Computed edits to a minibinder against a DUF1993 family protein from Rheinheimera

The target is a DUF1993 family protein from Rheinheimera.

Target sequence: MSVNPALSFLHPLQQLEKLLLRIAAERPALWAAQLAPDMLPLWQQGRTAAGFSLRACYPLAQLDIPPIALVSDDWGGLIQFVQQCRQQLQALAPAGFAGWQQRPIEFEAGFARQQLTGQDYLQLYALPNFYFHFSMLYAIARQHGLAIGKADFDGWHQYPAGFSWVGPAS
Starting binder sequence: MRYEFKSPEERRLVAEALQEFFARAAERGKGGVSPFTRRAANLDFYDNLTDEELIELFIEYMY

Modelled complex:
Amino acid sequence: MSVNPALSFLHPLQQLEKLLLRIAAERPALWAAQLAPDMLPLWQQGRTAAGFSLRACYPLAQLDIPPIALVSDDWGGLIQFVQQCRQQLQALAPAGFAGWQQRPIEFEAGFARQQLTGQDYLQLYALPNFYFHFSMLYAIARQHGLAIGKADFDGWHQYPAGFSWVGPAS
Amino acid sequence: MRYEFKSPEERRLVAEALQEFFARAAERGKGGVSPFTRRAANLDFYDNLTDEELIELFIEYMY
């Protein structure tokens, strides 16, 4: 029985949701903060990260990618979108994934037309891009002083309260 | 982020890339093609979008 590729996204989508809930509660002004002037703002990093879970799993399940747009351009809409991505992935029929690992997947990466096997599409394209955008969101929040670390990102690391390998610079 | 194109050529290139993306998706449809995919497969669909809407659509599907 093939591993369901949707499983690769469920845990990290939950971690993304938790981080967004914290940012919305603690630093809501960061909505459109950017790491650089030509990089996507924080909200769009999050939307794009979660969007890659749909852009991966629907083609692998032989379905059209569903709408990726937020229902409202605010924290509630963004968090709802992430929750909906997880729910949609959980609802995908396992039969649609039959043979997914070797199935050729055609896709566009910007202006480039590409083709990978389903296994490579997931492992070399979709998951790396999911984590790229999730990491950019984390980095923006961290740069602006949100008290988060690796444990908040991955949900697996643990540290004693107040632990740091280095002290605050200022 | 930019909410407008630097030139009509830049706008056209983005619209054509999106049209081609959705046209190929419409050809590949295995369980049917969504109404949105059918509309987005036609180039004239993009004539009625603002620059911001067109840029956002590119980011949603192709970025």

Every structure and every binding outcome described here was computed by a model; none was measured in a laboratory.

The first variant took the starting design as its template and carried R24E, A25V and M62Y. With these three edits, the binder may well bind the target far less avidly. In the template, R24 on the binder's first helix formed a salt bridge with target E108, A25 beside it only grazed D64, and M62 near the end of helix 4 lay against E108 while pairing backbone to backbone with G110. The model found no reliable placement for the variant. Reversing the charge at 24 gave up the attraction to E108, which may be part of the reason, but the three edits could not be separated. The template stayed as it was.

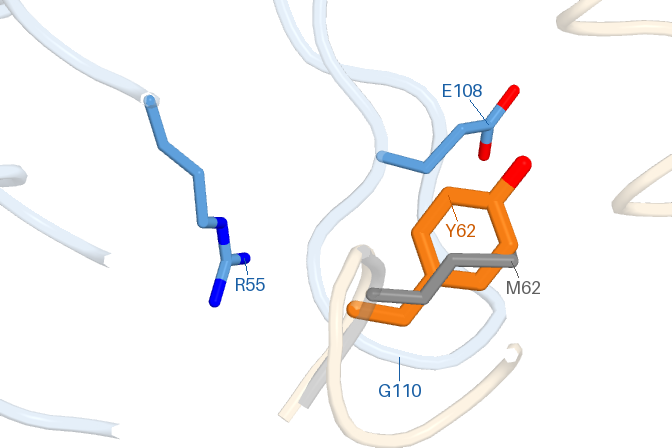
Close-up of M62Y, with target residues R55, E108 and G110 drawn; the old side chain is gray, the new one orange and the target blue. The close-ups each come from a single predicted structure, whose polar contacts are dashed; the discussion ignores those that don't recur across predictions.

The next variant combined F21K, K30V, V33I and E56I. If these were made, binding to the target would probably be improved. On helix 1, F21 had rested against target E108; K21 kept that contact and added a salt bridge. I33, in the loop after helix 1, now brushed D64, while V30 had no lasting contact. On helix 4, E56 gave up a hydrogen bond to Q44 and a salt bridge with R47, and I56 only skimmed W43 and Q44. The lysine's opposite charge to E108 probably helped, though no single edit can take the credit. All four were carried into the new template.

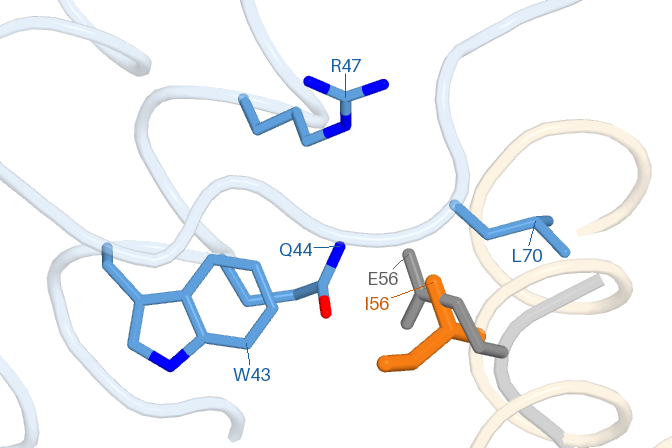
Close-up of E56I, with target residues W43, Q44, R47 and L70 drawn.

A17E, E53Q and Y61S came next: probably a much worse binder. A17 on helix 1 had sat against target F111, and E53 on helix 4 had touched nothing steadily. Y61, also on helix 4, had packed on I65, with its side chain hydrogen-bonded to the backbone of P66 and its own backbone bonded to R55. The model could not place this variant reliably. Serine is too small to replace the tyrosine ring, a likely contributor, but A17E may have hurt as well. The template was kept.

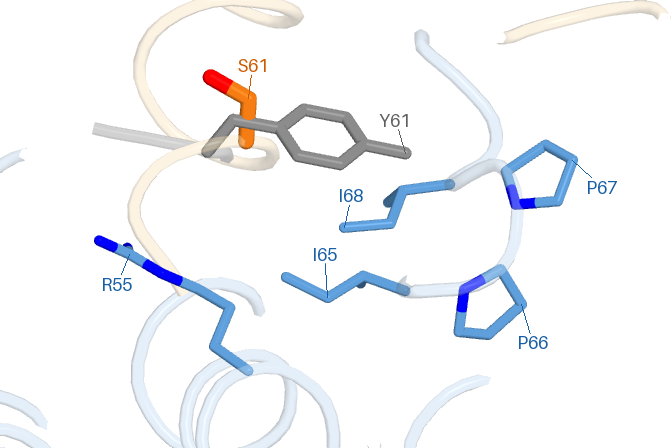
Close-up of Y61S, laid onto the earlier design's pose, with target residues R55, I65, P66, P67 and I68 drawn.

With G31K and M62H, the binder may well bind the target about as before. K31, in the loop after helix 1, gained a backbone pairing with target D64, where G31 had made no steady contact. H62 kept the backbone pairing with G110, packed on E108 and G110, and added a side-chain hydrogen bond to the backbone of G110. Meanwhile K21 lost its salt bridge with E108, which may have offset these gains. Neither edit was carried forward.

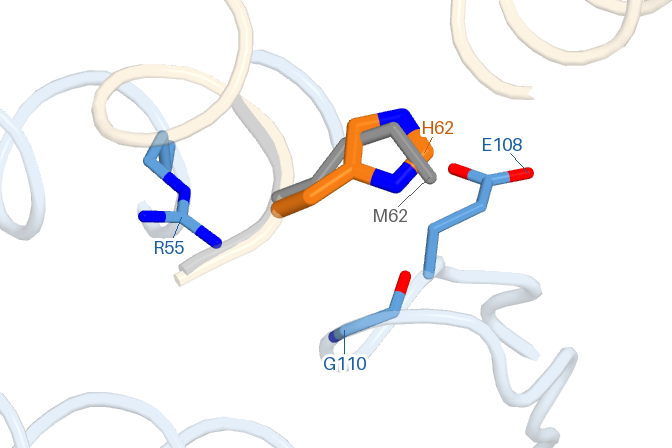
Close-up of M62H, with target residues R55, E108 and G110 drawn.

If L57M and Y63F were made, binding to the target would probably be untouched. Position 57 on helix 4 had no steady contact with either residue. At the binder's C-terminus, F63 packed on target L40 and H133 just as Y63 had, and kept its backbone hydrogen bond to R55. The tyrosine's hydroxyl had made no recorded contact of its own, so losing it plausibly cost little. The template did not change.

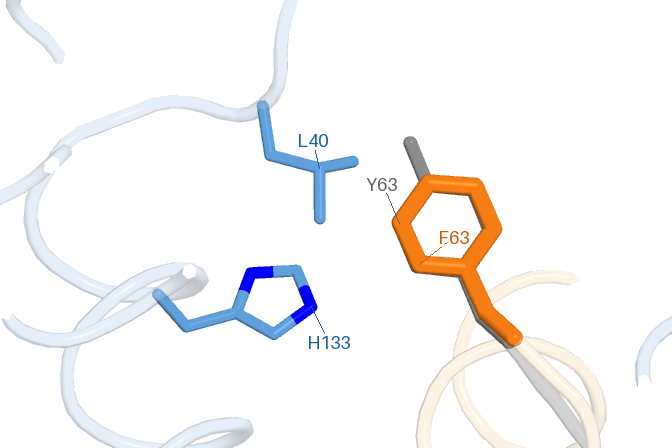
Close-up of Y63F, with target residues L40 and H133 drawn.

Another variant carried Y3M, L13S, R24Y and M62Y: probably a much worse binder. Near the N-terminus, Y3 had packed on target L40 and P41 and hydrogen-bonded to Q44. On helix 1, L13 had lightly met F111 and R24 had paired with E108, while M62 had held its place by E108 and G110. The model again gave no dependable placement. Tyrosine at 24 carries no positive charge to answer E108, a plausible loss among several. The template stood.

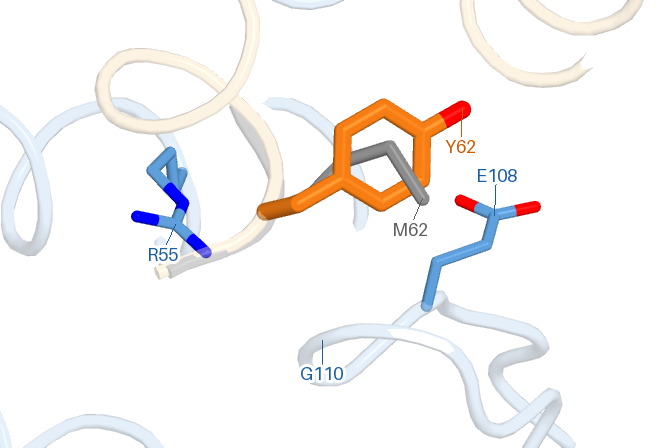
Close-up of M62Y, with target residues R55, E108 and G110 drawn.

With K21E, F36Y, T37I and I59V, the binder may well bind the target far less avidly. E21 barely met target E108, where K21 had formed a salt bridge. On helix 2, Y36 still packed on P67, but I37 lost the hydrogen bond T37 had made to D64. V59 on helix 4 kept its packing on L40 and Q44. R28 gained a salt bridge with D64, while Y3 lost L40 and P41. Placing a negative charge near E108 probably hurt, though the share of each edit is unknown. None was kept.

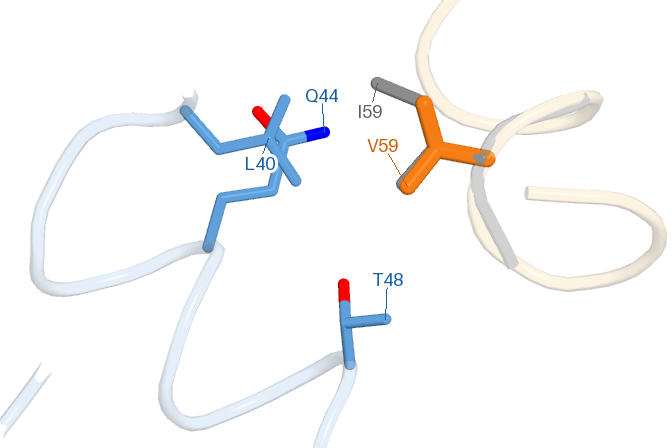
Close-up of I59V, with target residues L40, Q44 and T48 drawn.

If A25E, L57S, M62F and Y63N were made, binding to the target would probably be much the same. E25 packed on target D64 despite their like charges, and S57 still touched nothing steadily. F62 packed on E108 and G110 and kept the backbone pairing with G110. N63 lost L40 and H133 but kept its backbone bond to R55. R28 gained a salt bridge with D64, while K21 lost its hold on E108. These changes may have cancelled out, but the contacts do not settle it. The template remained.

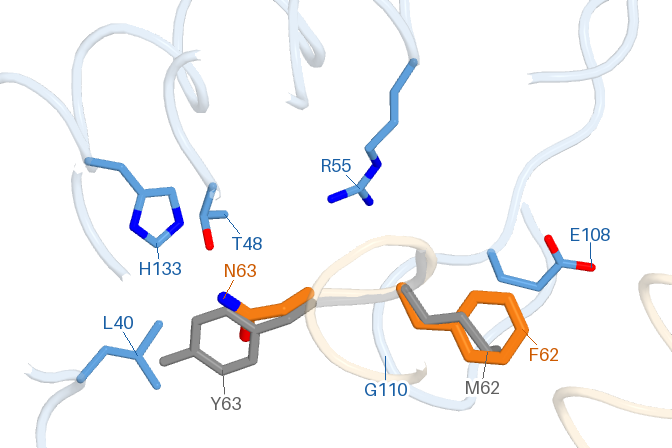
Close-up of Y63N and M62F, with target residues L40, T48, R55, E108, G110 and H133 drawn.

F58S, I59Q and M62Q all fell on helix 4: probably a much worse binder. F58 had packed on target G110 and F111, I59 on L40 and Q44, and M62 on E108. No reliable placement came out of the model. Three greasy side chains had become polar, which probably weakened the packing, though the variant cannot say which loss mattered most. The template was retained.

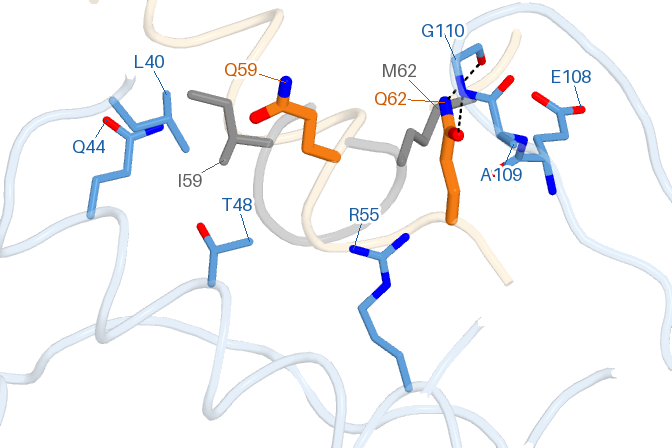
Close-up of M62Q and I59Q, with target residues L40, Q44, T48, R55, E108, A109 and G110 drawn.

With E60D and M62H, the binder may well bind the target more avidly. On helix 4, D60 kept the salt bridge E60 had made with target R47, packed on I68 and gained a backbone hydrogen bond to R55. H62 packed on E108 and G110, and its side chain bonded to the backbone of G110. The shorter acid still supplied the charge R47 calls for, which fits the result. M62H had made little difference alongside G31K, so the gain may depend on E60D or on the pair. Both edits entered the template.

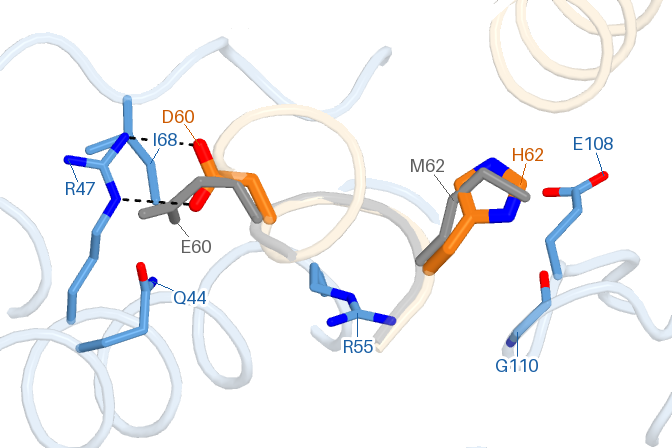
Close-up of M62H and E60D, with target residues Q44, R47, R55, I68, E108 and G110 drawn.

If K21F, G31K and S34T were made, binding to the target would probably be unchanged. F21 still packed on target E108 but had no charge to pair with it. K31 merely grazed Q62. T34, in the same loop, kept the backbone hydrogen bond to D64 but not the side-chain one, and H62 lost its side-chain bond to G110. The contacts do not explain why these losses cost so little. The template was left alone.

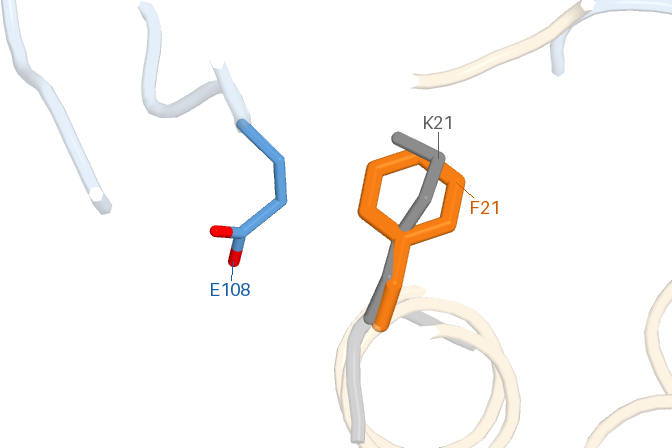
Close-up of K21F, with target residue E108 drawn.

E10Q and L13A, both on helix 1, followed: probably a neutral change. Position 10 made no steady contact before or after. L13 had only lightly touched target F111, and A13 did the same. With so little contact at stake, trimming the side chain plausibly mattered little. Neither edit was adopted.

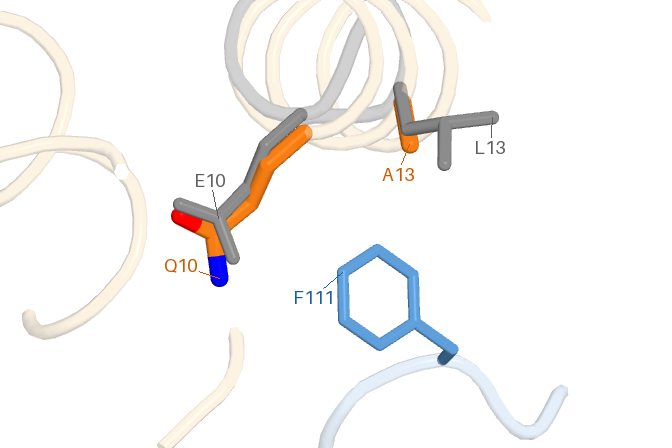
Close-up of L13A and E10Q, with target residue F111 drawn.

With A26I, G31K and P35E, the binder may well bind the target more avidly. I26 on helix 1 and E35 on helix 2 made no steady contacts, but K31 paired through its backbone with target Q62 and D64. Elsewhere on the binder, E20 formed a salt bridge with R113, R24 formed one with E106, and V30 packed on L63, while K21 lost its salt bridge with E108. The new pairings of opposite charge may have helped. G31K had twice made little difference in other company, so it cannot be credited alone. All three edits joined the template.

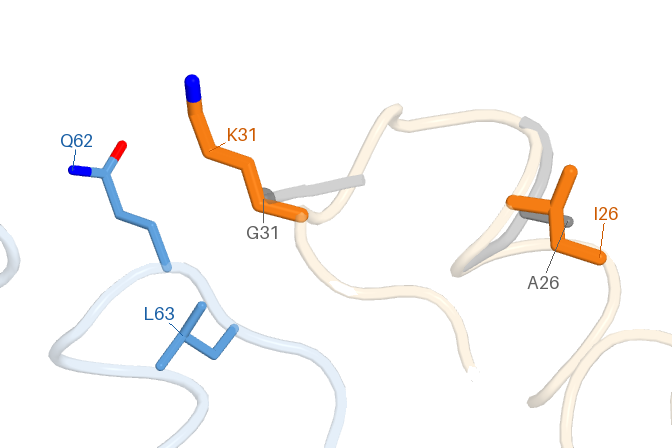
Close-up of G31K and A26I, with target residues Q62 and L63 drawn.

If M1S and T37W were made, binding to the target would probably be compromised. S1 left target P41, where M1 had packed, and barely met Q34. W37 packed on D64 and I65 and bonded to the backbone of I65, but lost T37's hydrogen bond to D64. V30 came away from L63 and D64, and K31 lost its pairing with Q62. The bulky tryptophan may have disturbed the nearby loop, though M1S could also have contributed. The template was unchanged.

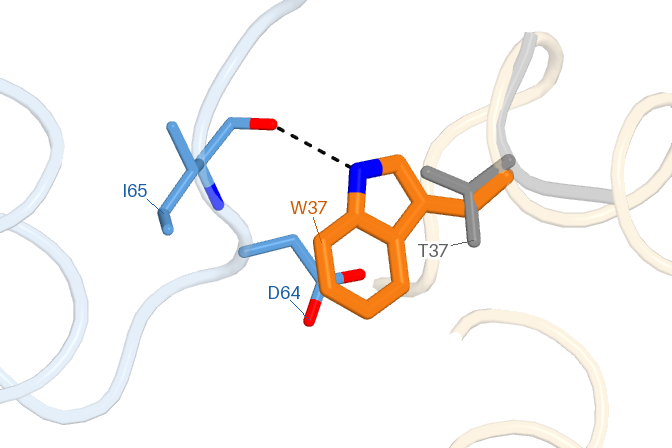
Close-up of T37W, with target residues D64 and I65 drawn.

A25K, R28N, T37N and I56Y made up another variant: probably a much worse binder. K25 gained a salt bridge with target D64, and Y56 packed on W43 and Q44, where I56 had met only W43. But N28 lost R28's salt bridge with E106, and N37 hardly reached D64. Y3 also left L40 and W43, and E20 lost R113. Neutral asparagine cannot replace arginine's charge beside E106, one likely cost among several. No edit was kept.

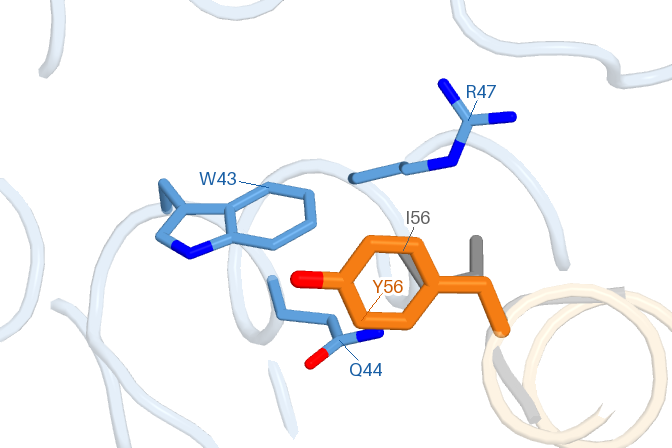
Close-up of I56Y, with target residues W43, Q44 and R47 drawn.

With M1A, T37F, I56D and D60Y, the binder may well bind the target far less avidly. A1 only skimmed target P41, and F37 packed on D64 without the hydrogen bond. D56 gained a hydrogen bond to Q44 and a salt bridge with R47. Y60 spread over R47, I65, P66 and F81 and bonded to the backbone of P66 and I68, but lost D60's salt bridge with R47. Y3 left L40 and W43. With so many new contacts, the contacts alone do not explain so large a drop. The template held.

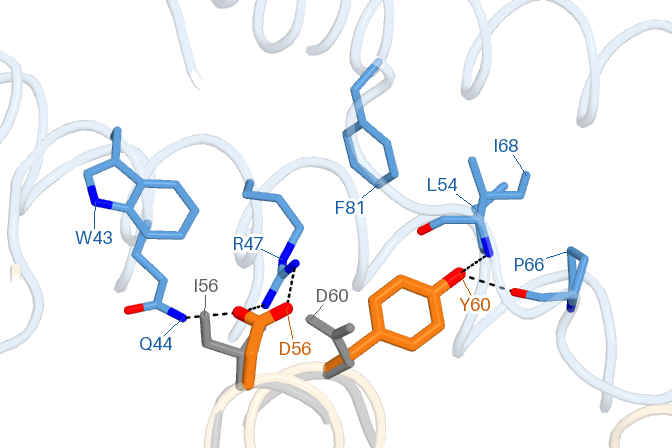
Close-up of D60Y and I56D, with target residues W43, Q44, R47, L54, P66, I68 and F81 drawn.

If T37V and D60E were made, binding to the target would probably be compromised. V37 barely touched target D64. E60 kept the salt bridge with R47 and the packing on I68, and gained a backbone bond to R55. Elsewhere, Y3 lost W43, E20 lost R113 and K31 lost Q62, though K21 regained its salt bridge with E108. Valine cannot make threonine's hydrogen bond to D64, which may be part of the cause. The template was kept.

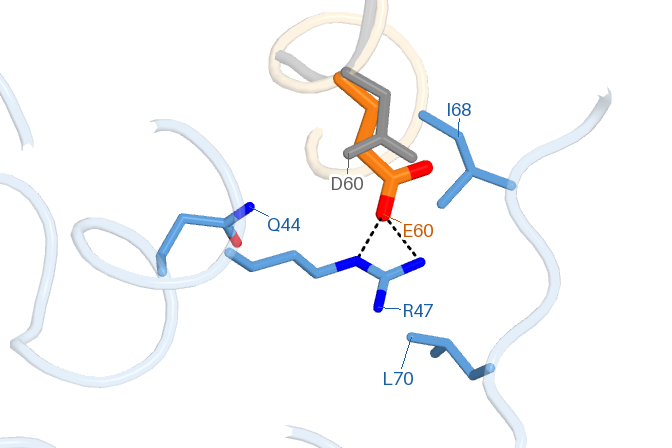
Close-up of D60E, with target residues Q44, R47, I68 and L70 drawn.

I33L and F58Y were also tried together: probably a neutral change. L33 packed on target D64 as I33 had. Y58 kept F58's packing on G110 and F111 and added a side-chain hydrogen bond to the backbone of G110, while K31 lost its backbone pairing with Q62. That loss may have balanced the new bond. The template did not change.

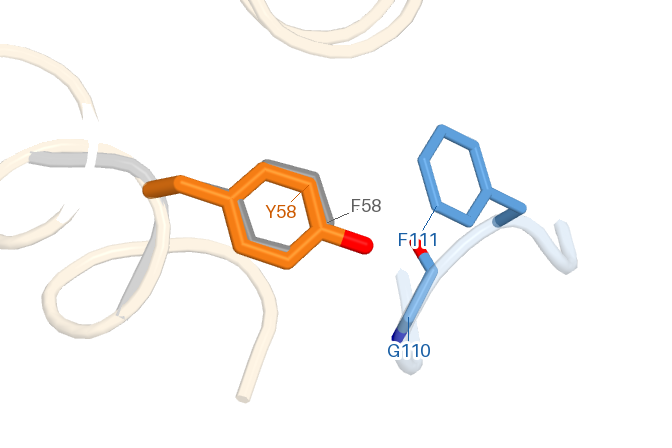
Close-up of F58Y, with target residues G110 and F111 drawn.

The best design overall was therefore the template set by A26I, G31K and P35E, which also carried F21K, K30V, V33I, E56I, E60D and M62H. It was predicted to bind far better than the starting design.

Best binder sequence: MRYEFKSPEERRLVAEALQEKFARAIERGVKGISEFTRRAANLDFYDNLTDEELIILFIDYHY

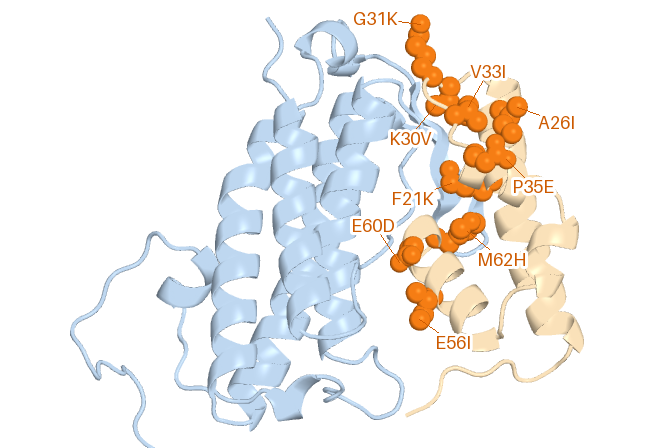
The whole final complex, with the target pale blue, the binder pale orange, and the side chains that differ from the start shown as orange spheres.

What this target wants from a binder, as far as the predictions go, is a greasy helix 4 flanked by well-placed charges. They favor an aromatic at 58 against target G110 and F111, where phenylalanine and tyrosine both served, and a greasy residue at 59 against L40 and Q44. Y61 is best kept for I65 and P66. Polar replacements at these positions appeared only in variants that fared far worse, always in company. Position 60 favors an acid facing R47, with aspartate in the best design. Position 62 accepted methionine, histidine or phenylalanine, while tyrosine and glutamine appeared only in failing sets. Position 63 seemed forgiving.

On helix 1, the predictions favor positive charge at 24 and 28, facing E106 and E108, and a small residue at 17 beside F111. Position 21 tolerated lysine or phenylalanine, but glutamate there came with a steep drop. E20 can answer R113. T37, which hydrogen-bonds to D64, looks worth keeping: isoleucine, tryptophan, asparagine, phenylalanine and valine all came in weaker variants, though never alone. The loop from 30 to 34 suits L63 and D64 with small greasy residues at 30 and 33 and backbone pairing at 31. Above all, avoid negative charge near E108 and polar swaps in the greasy part of helix 4.